# Side-chain preferences of an antibody Fv modelled against the toxin HicA

The starting design is an antibody Fv that sits against the β-strands of the toxin HicA from Chloroflexota. Its light chain meets basic target side chains with acidic and aromatic residues, while its heavy chain covers the neighboring strand surface and a short loop. All structures and changes in binding described here come from computational prediction, with no laboratory measurement.

Target sequence: MTGLPPLKVREVVKGLQTLGFEKIRQKGGHAIFHHQDCRRALIPIHPAKTVSPYLLSDILKHLEIEENEFLRAAGRR

Starting design: VH: QVQLQESGAGLVKPSETLSLTCGVAGGSISGYFWSWIRQPPGKGLEWIGEISSSGGANYNPSLKSRVTISVDTSKSQFSLKLSSVTAADTAVYYCARMGSKDSDTLGFDYWGQGTLVTVSS VL: DIQMTQSPSILSASVGDRVTITCRASQSIGFALAWYQQKPGKAPTLVIYDADDLASGVPSRFSGTESGTEFTLTISSLQPDDFATYYCQQDGGNPWTFGQGTKLEIK

Predicted structure:
């Protein structure tokens, strides 16, 4: 069970960029973010939509990012 | 026109370390991601790991405890070390490039010719 | 890990046929799917990237589609040069994974 609130796509992007991820490709409602340490994430990017807490928790788990660390990076402490 | 070529010993004894180098010619190593991929004879492809020119690397979890990938930008080379090898590590080893920007192909657009490494006593 | 399941494993066809190879991802990967062609004794070569974009130098008879987690590679009129093994590969999530391959053989 995640303790994440729903975040807007813009907030998820901000969190990733603050943590050093760069968007390398965007197509068809998705974007790929890549870090210079070779971590990579696929994010749905429909404007004004939220990313479900379940999906975001799964993404952060695969990126090995703590949820509170991400929330701080996204500006949602 | 980018060209990749694998080099290293083609025969490795069990329990020892497999060591390969990929030379990159005709282009910059910076601004791209560089992977090692292997294919056991008669079988499919397995991604081993990737490195950026800054030295950050990510590995297939199935191999992570035994693999190190390194980059030497001054020599336009990146390398693979795979420790504690067994016969299961016998494969053709490929190096490959992946682009990192919208102007690049996101798939592996350049591959080395591949080199067979046999693990045998 | 994201599993990529290709079908069929072997496809027999004649020159001039239209063929389709399917790849299914175990979870959403968006557009992050590539197709490779491999001939015996050779390295793979990129055919399609980003699900449906043709790689440089690849003939227009090759095309890709995406629908949810199902991806197809279609060759509209087979040529002799097209008999090979085809692999799909996802690059949307770590680790990157390949399908098991489809061998396209002359009937």
């Amino acid at each position: 069970m995640t303790g994440l609130p729903p975040l807007k796509v813009r907030e998820v992007v901000k969190g990733l960029q603050t943590l050093g991820f760069e968007k390398i490709r965007q197509k068809g409602g998705h974007a790929i973010f890549h870090h210079q340490d070779c971590r990579r994430a696929l994010i749905p990017i429909h404007p004004a939509k939220t990313v479900s807490p379940y999906l975001l928790s799964d993404i952060l788990k695969h990126l090995e990012i703590e949820e509170n660390e991400f929330l701080r990076a996204a500006g949602r402490r | 026109q980018v060209q990749l070529q694998e080099s290293g010993a083609g025969l490795v004894k069990p329990s020892e370390t497999l060591s390969l180098t990929c030379g990159v010619a005709g282009g910059s190593i910076s601004g791209y991601f560089w992977s090692w991929i292997r294919q056991p004879p008669g079988k499919g492809l397995e991604w081993i790991g990737e490195i950026s020119s800054s030295g950050g690397a990510n590995y297939n979890p199935s191999l992570k405890s035994r693999v190190t990938i390194s980059v030497d930008t001054s020599k336009s080379q990146f390398s693979l070390k795979l420790s504690s090898v067994t016969a299961a590590d016998t494969a053709v080893y490929y190096c490959a490039r992946m682009g990192s920007k919208d102007s690049d192909t996101l798939g592996f657009d350049y591959w080395g010719q591949g080199t067979l490494v046999t693990v045998s006593s | 890990d994201i599993q990529m399941t290709q079908s069929p494993s072997i496809l027999s066809a004649s020159v001039g046929d239209r063929v389709t190879i399917t790849c299914r991802a175990s979870q959403s990967i968006g557009f992050a799917l590539a197709w490779y062609q491999q001939k015996p004794g050779k390295a793979p070569t990129l055919v399609i990237y980003d699900a449906d974009d043709l790689a440089s130098g690849v003939p227009s008879r090759f095309s890709g589609t995406e629908s949810g987690t199902e991806f197809t590679l279609t060759i509209s009129s087979l040529q002799p040069d097209d008999f090979a093994t085809y692999y799909c590969q996802q690059d949307g999530g770590n680790p990157w994974t390949f399908g098991q391959g489809t061998k396209l053989e002359i009937k």

Binder residues carry the prefix H: for the heavy chain or L: for the light chain, and target residues have no prefix, so H34 is a target histidine. Numbering is sequential along each chain and follows no antibody scheme. Each step is compared with the working design, the best variant up to that point.

## 1. H:S52Y

The mutation H:S52Y is predicted to be harmful. The serine, in CDR-H2, hydrogen-bonds to both the backbone and the side chain of Q36 in the target loop. Tyrosine still rests against Q36 but makes neither bond, and the H:E50 hydrogen bond to H34 and the H:L106 contact with I24 also disappear. A new salt bridge from L:D91 to R25 apparently does not compensate. A small hydroxyl side chain seems to fit this loop better, and serine stays.

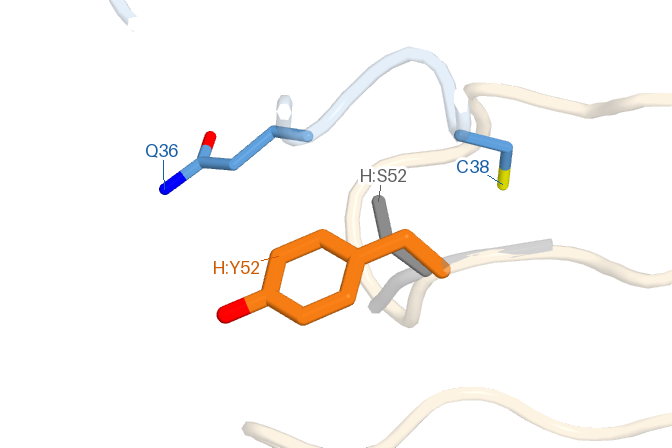
H:S52Y beside Q36 and C38, with the old side chain in gray, the new one in orange and target residues in blue. Each close-up shows one of several predicted models, with close polar atoms joined by dashes; a bond that most other predictions lack is treated as absent in the text.

## 2. H:D102Y

With H:D102Y in CDR-H3, the modelled interaction stays about the same. The aspartate forms a salt bridge with R25, and its backbone hydrogen-bonds to I24 and R25, whereas tyrosine has no lasting contact. H:E50 loses its bond to H34, but H:K101 now touches E22 and H:L106 reaches I32, which may offset the losses. The mutation is not carried forward.

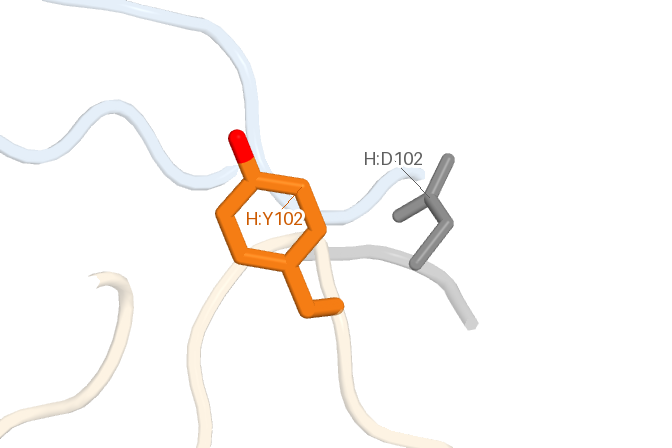
H:D102Y, with the old binder laid onto the new pose and no target residue near enough to draw.

## 3. H:D102L

Placing leucine at the same position, H:D102L, is computed to be neutral. It too gives up the aspartate's contacts, while L:N94 gains a hydrogen bond to the backbone of R40. Since both replacements are tolerated, those contacts probably contribute little overall. The working design is unchanged.

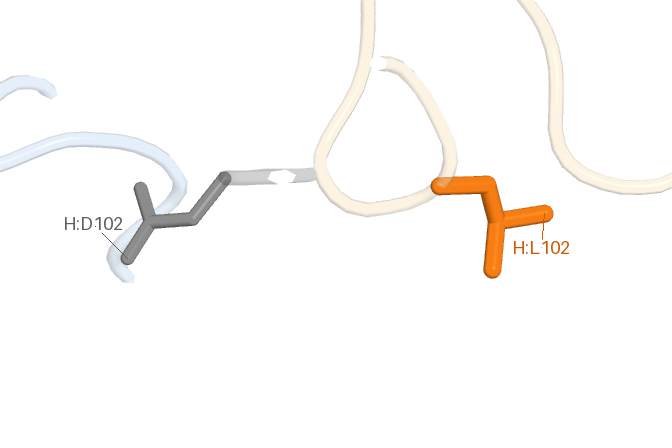
H:D102L, with the old binder superposed on the new pose and no target residue within drawing range.

## 4. H:D102Y and L:F31Q

The pair H:D102Y and L:F31Q is disfavored by the calculation. In CDR-L1, L:F31 lies across R25, K27, H30 and I32, but glutamine touches only K27. H:Y102 again makes no stable contact, H:L106 leaves I24, and L:D91 loses its salt bridge to R40. Because H:D102Y alone is neutral, the likely cause is the loss of the phenyl ring, whose flat face suits the nonpolar parts of these target side chains. Neither mutation is kept.

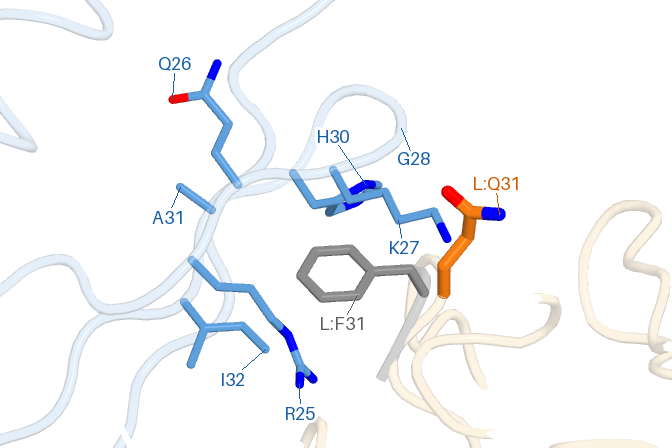
L:F31Q and the target segment that includes R25, K27, H30 and I32.

## 5. L:W96L

The modelled interaction gets stronger with L:W96L in CDR-L3. Both tryptophan and leucine lie against R40, but with leucine present, H:E50 forms a salt bridge to that arginine, and L:N94 touches it and hydrogen-bonds to it. The smaller side chain plausibly leaves room for polar partners to gather around the charged group. L:W96L enters the working design.

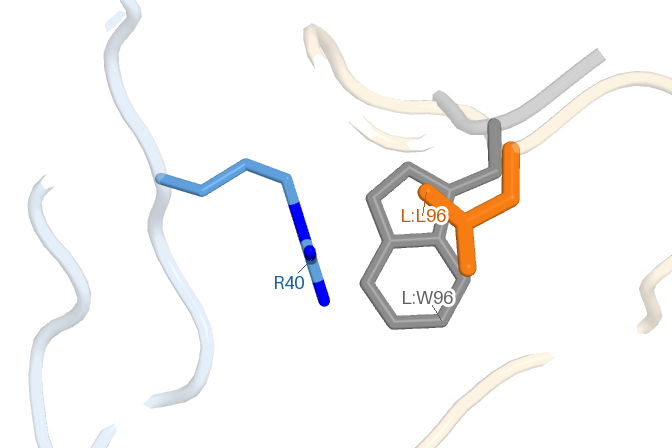
L:W96L next to R40 of the target.

## 6. H:L106F

H:L106F, in CDR-H3, is computed to be favorable. In the current working design the leucine contacts only R25, whereas phenylalanine covers I24 as well. Its broader ring probably buries more of the nonpolar surface formed by the isoleucine and the arginine's aliphatic stem. The mutation is carried forward.

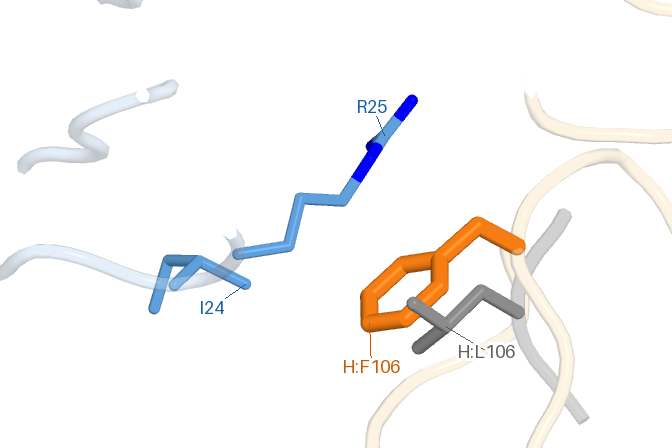
H:L106F with target residues I24 and R25.

## 7. L:F31W

On introducing L:F31W, the modelled interaction gets weaker. Tryptophan touches the same residues as phenylalanine now does, namely R25, Q26, K27, H30 and I32, and adds a hydrogen bond to the backbone of K27. The contacts therefore do not explain the result, although the bulkier ring may fit less comfortably. Phenylalanine is retained.

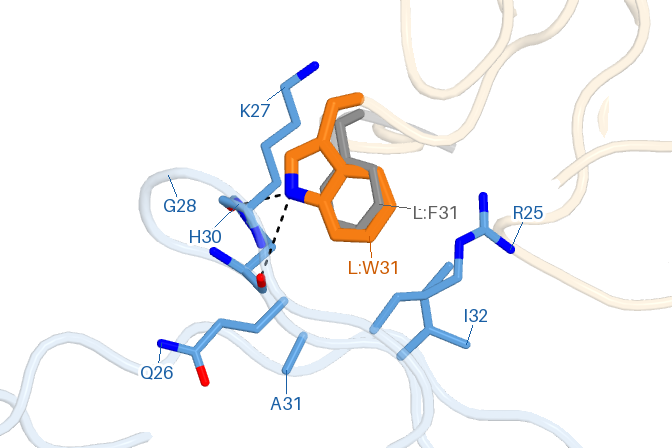
L:F31W alongside target residues including R25, Q26, K27, H30 and I32.

## 8. H:F33Y and L:D91E

Together, H:F33Y and L:D91E are predicted to be harmless but bring no gain. In CDR-H1, tyrosine preserves the contacts with H34 and C38 and adds a hydrogen bond to the backbone of H35. In CDR-L3, glutamate keeps the aspartate's salt bridges to R25 and R40, exchanges a backbone hydrogen bond to R40 for packing, and bonds to H34. Elsewhere, H:K101 pairs with E22 and L:N94 no longer rests on R40. The added polar contacts may only repay the cost of shedding water, and neither mutation is adopted.

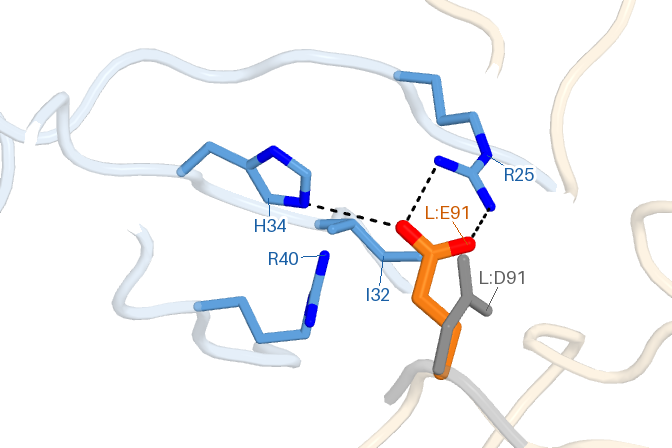
L:D91E among target residues R25, I32, H34 and R40.

## 9. L:D50W

The calculation strongly disfavors L:D50W in CDR-L2. Tryptophan keeps the backbone hydrogen bond to K27 and lies against I24 and R25, but it cannot replace the aspartate's salt bridge to R25. That arginine also loses its salt bridge with L:D91 and its contact with H:F106, and the L:D91 backbone releases R40. Although H:K101 pairs with E22, the bulky neutral ring appears to disrupt the whole arrangement around R25. Aspartate stays.

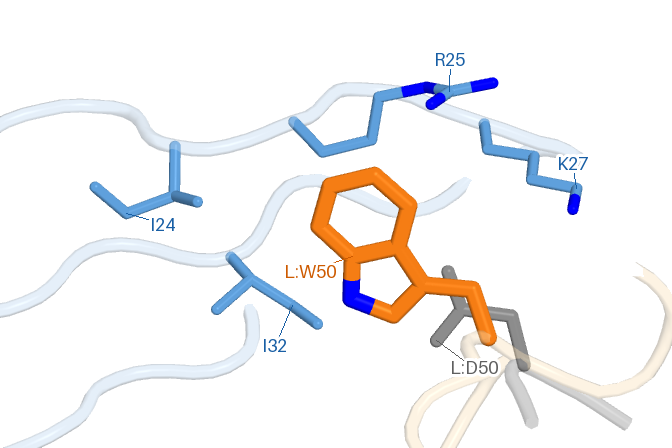
L:D50W with target residues I24, R25, K27 and I32.

## 10. H:F106Y

H:F106Y leaves the modelled interaction essentially unchanged. The ring still lies on R25, while packing against I24 gives way to a hydrogen bond with that residue's backbone. The exchange seems roughly even, suggesting that either aromatic side chain serves here. The working design keeps phenylalanine.

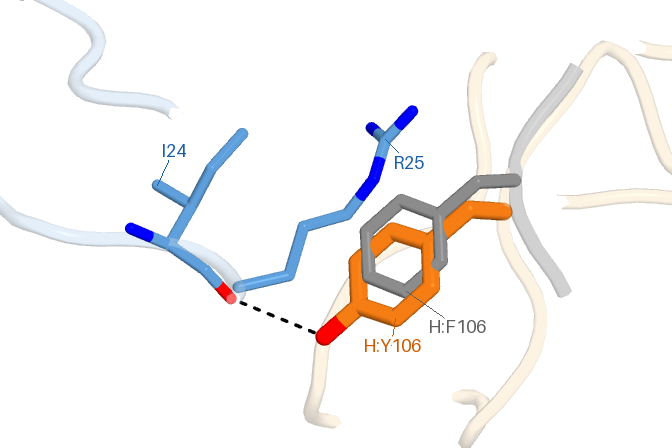
H:F106Y beside I24 and R25 of the target.

## 11. H:S54G

In CDR-H2, H:S54G is predicted to be harmless. The serine's hydrogen bond to Q36 is lost and glycine makes no persistent contact, while the salt bridge between H:K101 and E22 appears. The bond from H:S54 is thus probably dispensable or readily offset. With no advantage, the mutation is set aside.

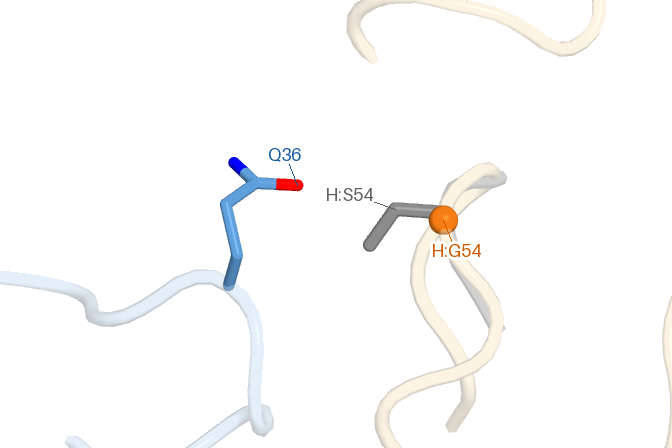
H:S54G near target residue Q36.

## 12. H:F33Y

Taken alone, H:F33Y is neither favored nor disfavored by the calculation. Both rings sit against H34 and C38, and the hydrogen bond to H35 seen in step 8 is absent. The shared ring appears to do the work, with little help from the hydroxyl. Phenylalanine remains.

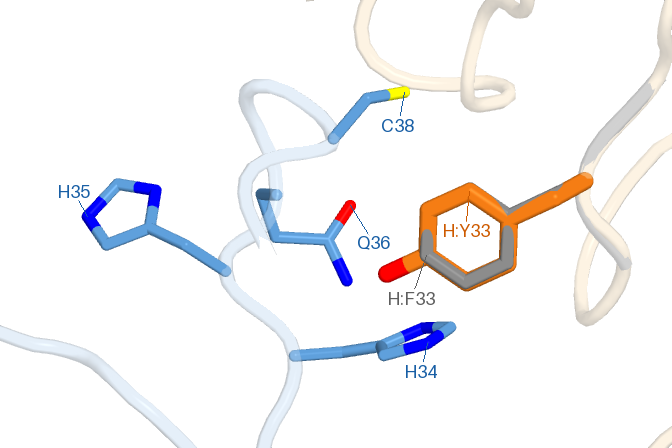
H:F33Y with target residues H34, H35, Q36 and C38.

## 13. L:D91E

L:D91E on its own is computed to be neutral. The salt bridges to R25 and R40 persist, packing against R40 replaces the backbone hydrogen bond, and L:N94 loses its own packing on R40. The site seems to accept an acid of either length, in agreement with step 8. The working design retains aspartate.

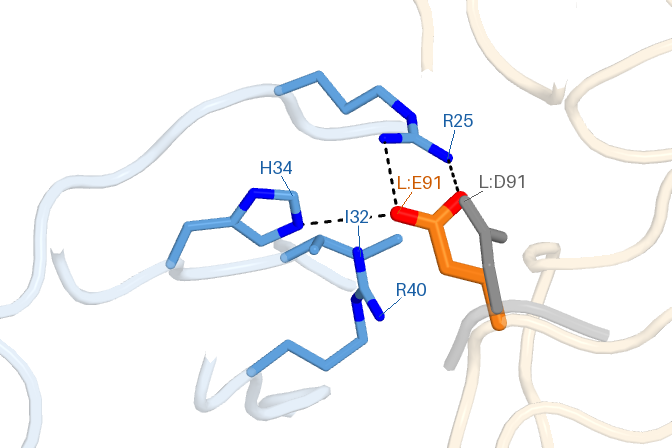
The single mutation L:D91E, shown with R25, I32, H34 and R40.

## 14. L:D53Y

The CDR-L2 mutation L:D53Y makes little difference to the predicted interaction. A salt bridge to K27 becomes a packing contact between the tyrosine and that lysine. The neighboring L:D52 also pairs with K27, which may explain why this charge can be spared. The mutation is not kept.

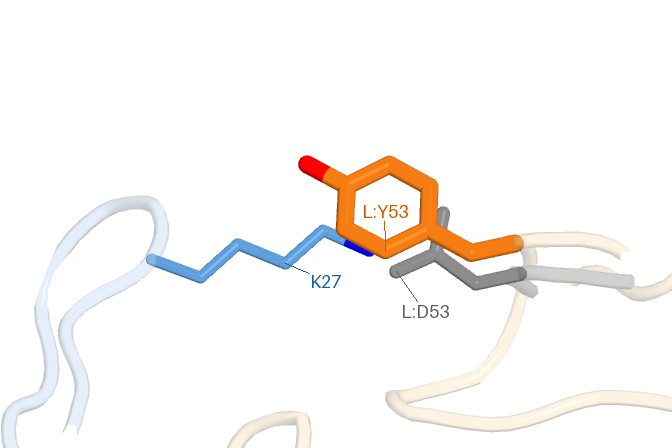
L:D53Y next to K27 of the target.

## 15. L:G92A and L:G93L

The CDR-L3 mutations L:G92A and L:G93L are together predicted to be helpful. L:G92 only grazes R40, A41 and L42, and L:G93 only grazes R40. Alanine now rests on L42 and leucine reaches H62 in a target helix. H:K101 gains its salt bridge to E22, while H:N58 loses a hydrogen bond to the C38 backbone and L:D91 its salt bridge to R40. The new side chains plausibly widen the interface and stiffen the loop, though neither can be credited separately. Both join the working design.

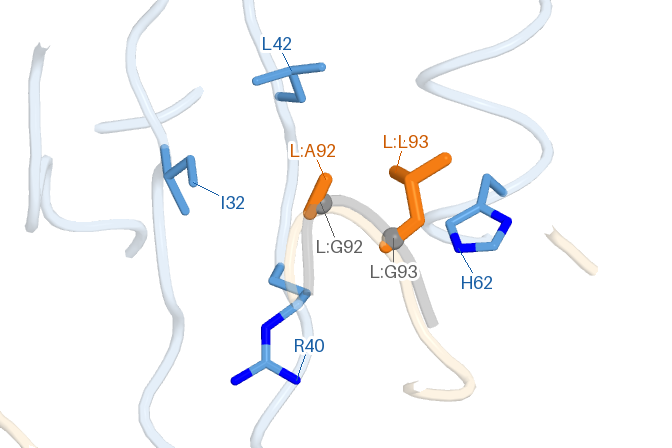
L:G92A and L:G93L with target residues I32, R40, L42 and H62.

## 16. L:L93N

After L:L93N, the modelled interaction is about as strong as before. Asparagine maintains the contact with H62, and L:D50 gains packing against R25. The position therefore does not seem to require a hydrophobic side chain. Leucine is retained.

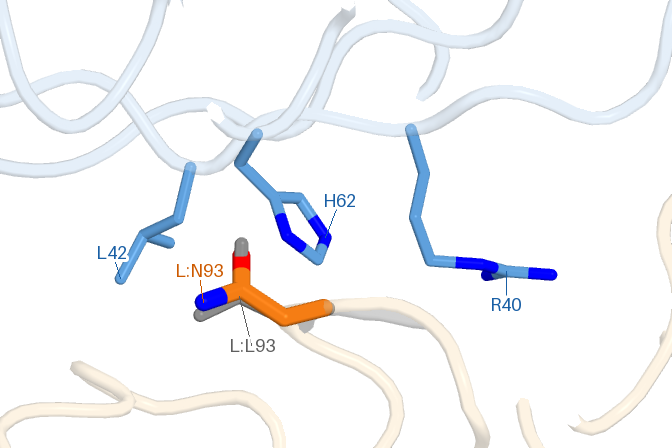
L:L93N with target residues R40, L42 and H62.

## The resulting design

The best design of the series is that of step 15, which carries H:L106F, L:G92A, L:G93L and L:W96L. Its predicted interaction is much stronger than that of the starting design, and its interface is modelled with confidence.

Final design: VH: QVQLQESGAGLVKPSETLSLTCGVAGGSISGYFWSWIRQPPGKGLEWIGEISSSGGANYNPSLKSRVTISVDTSKSQFSLKLSSVTAADTAVYYCARMGSKDSDTFGFDYWGQGTLVTVSS VL: DIQMTQSPSILSASVGDRVTITCRASQSIGFALAWYQQKPGKAPTLVIYDADDLASGVPSRFSGTESGTEFTLTISSLQPDDFATYYCQQDALNPLTFGQGTKLEIK

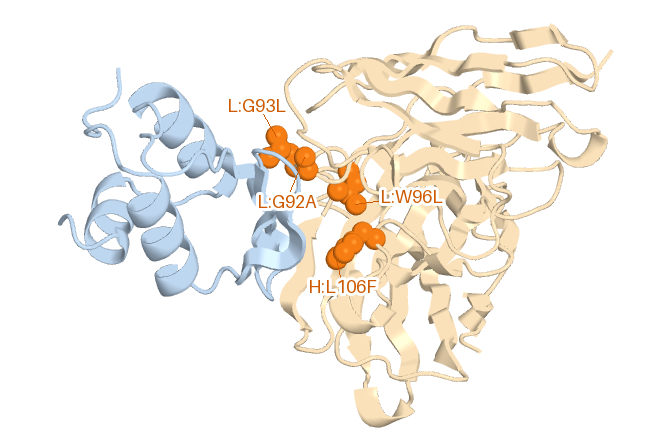
The final complex, with the target in pale blue, the binder in pale orange and side chains that differ from the start as orange spheres.

## What HicA asks of a binder

The predictions favor acidic side chains facing the target's basic strand residues: L:D50 and L:D91 at R25, L:D52 at K27, and H:E50 at R40. Beside these charges they favor aromatic rings, with phenylalanine at L:31 and phenylalanine or tyrosine at H:106 over I24 and R25. Either ring also serves at H:33. Near R40, leucine is preferred to tryptophan at L:96, and alanine at L:92 combined with leucine or asparagine at L:93 extends the interface to L42 and H62. The Q36 loop is better matched by serine than by tyrosine at H:52.

The calculations argue most strongly against exchanging the acid at L:50 for tryptophan, and they also disfavor glutamine or tryptophan at L:31. By contrast, H:54, H:102 and L:53 tolerate the replacements tried despite losing polar contacts. An individual hydrogen bond or salt bridge is thus an unreliable guide, and the favored designs appear to be those that give R25 and R40 both charged partners and nonpolar neighbors of a fitting size.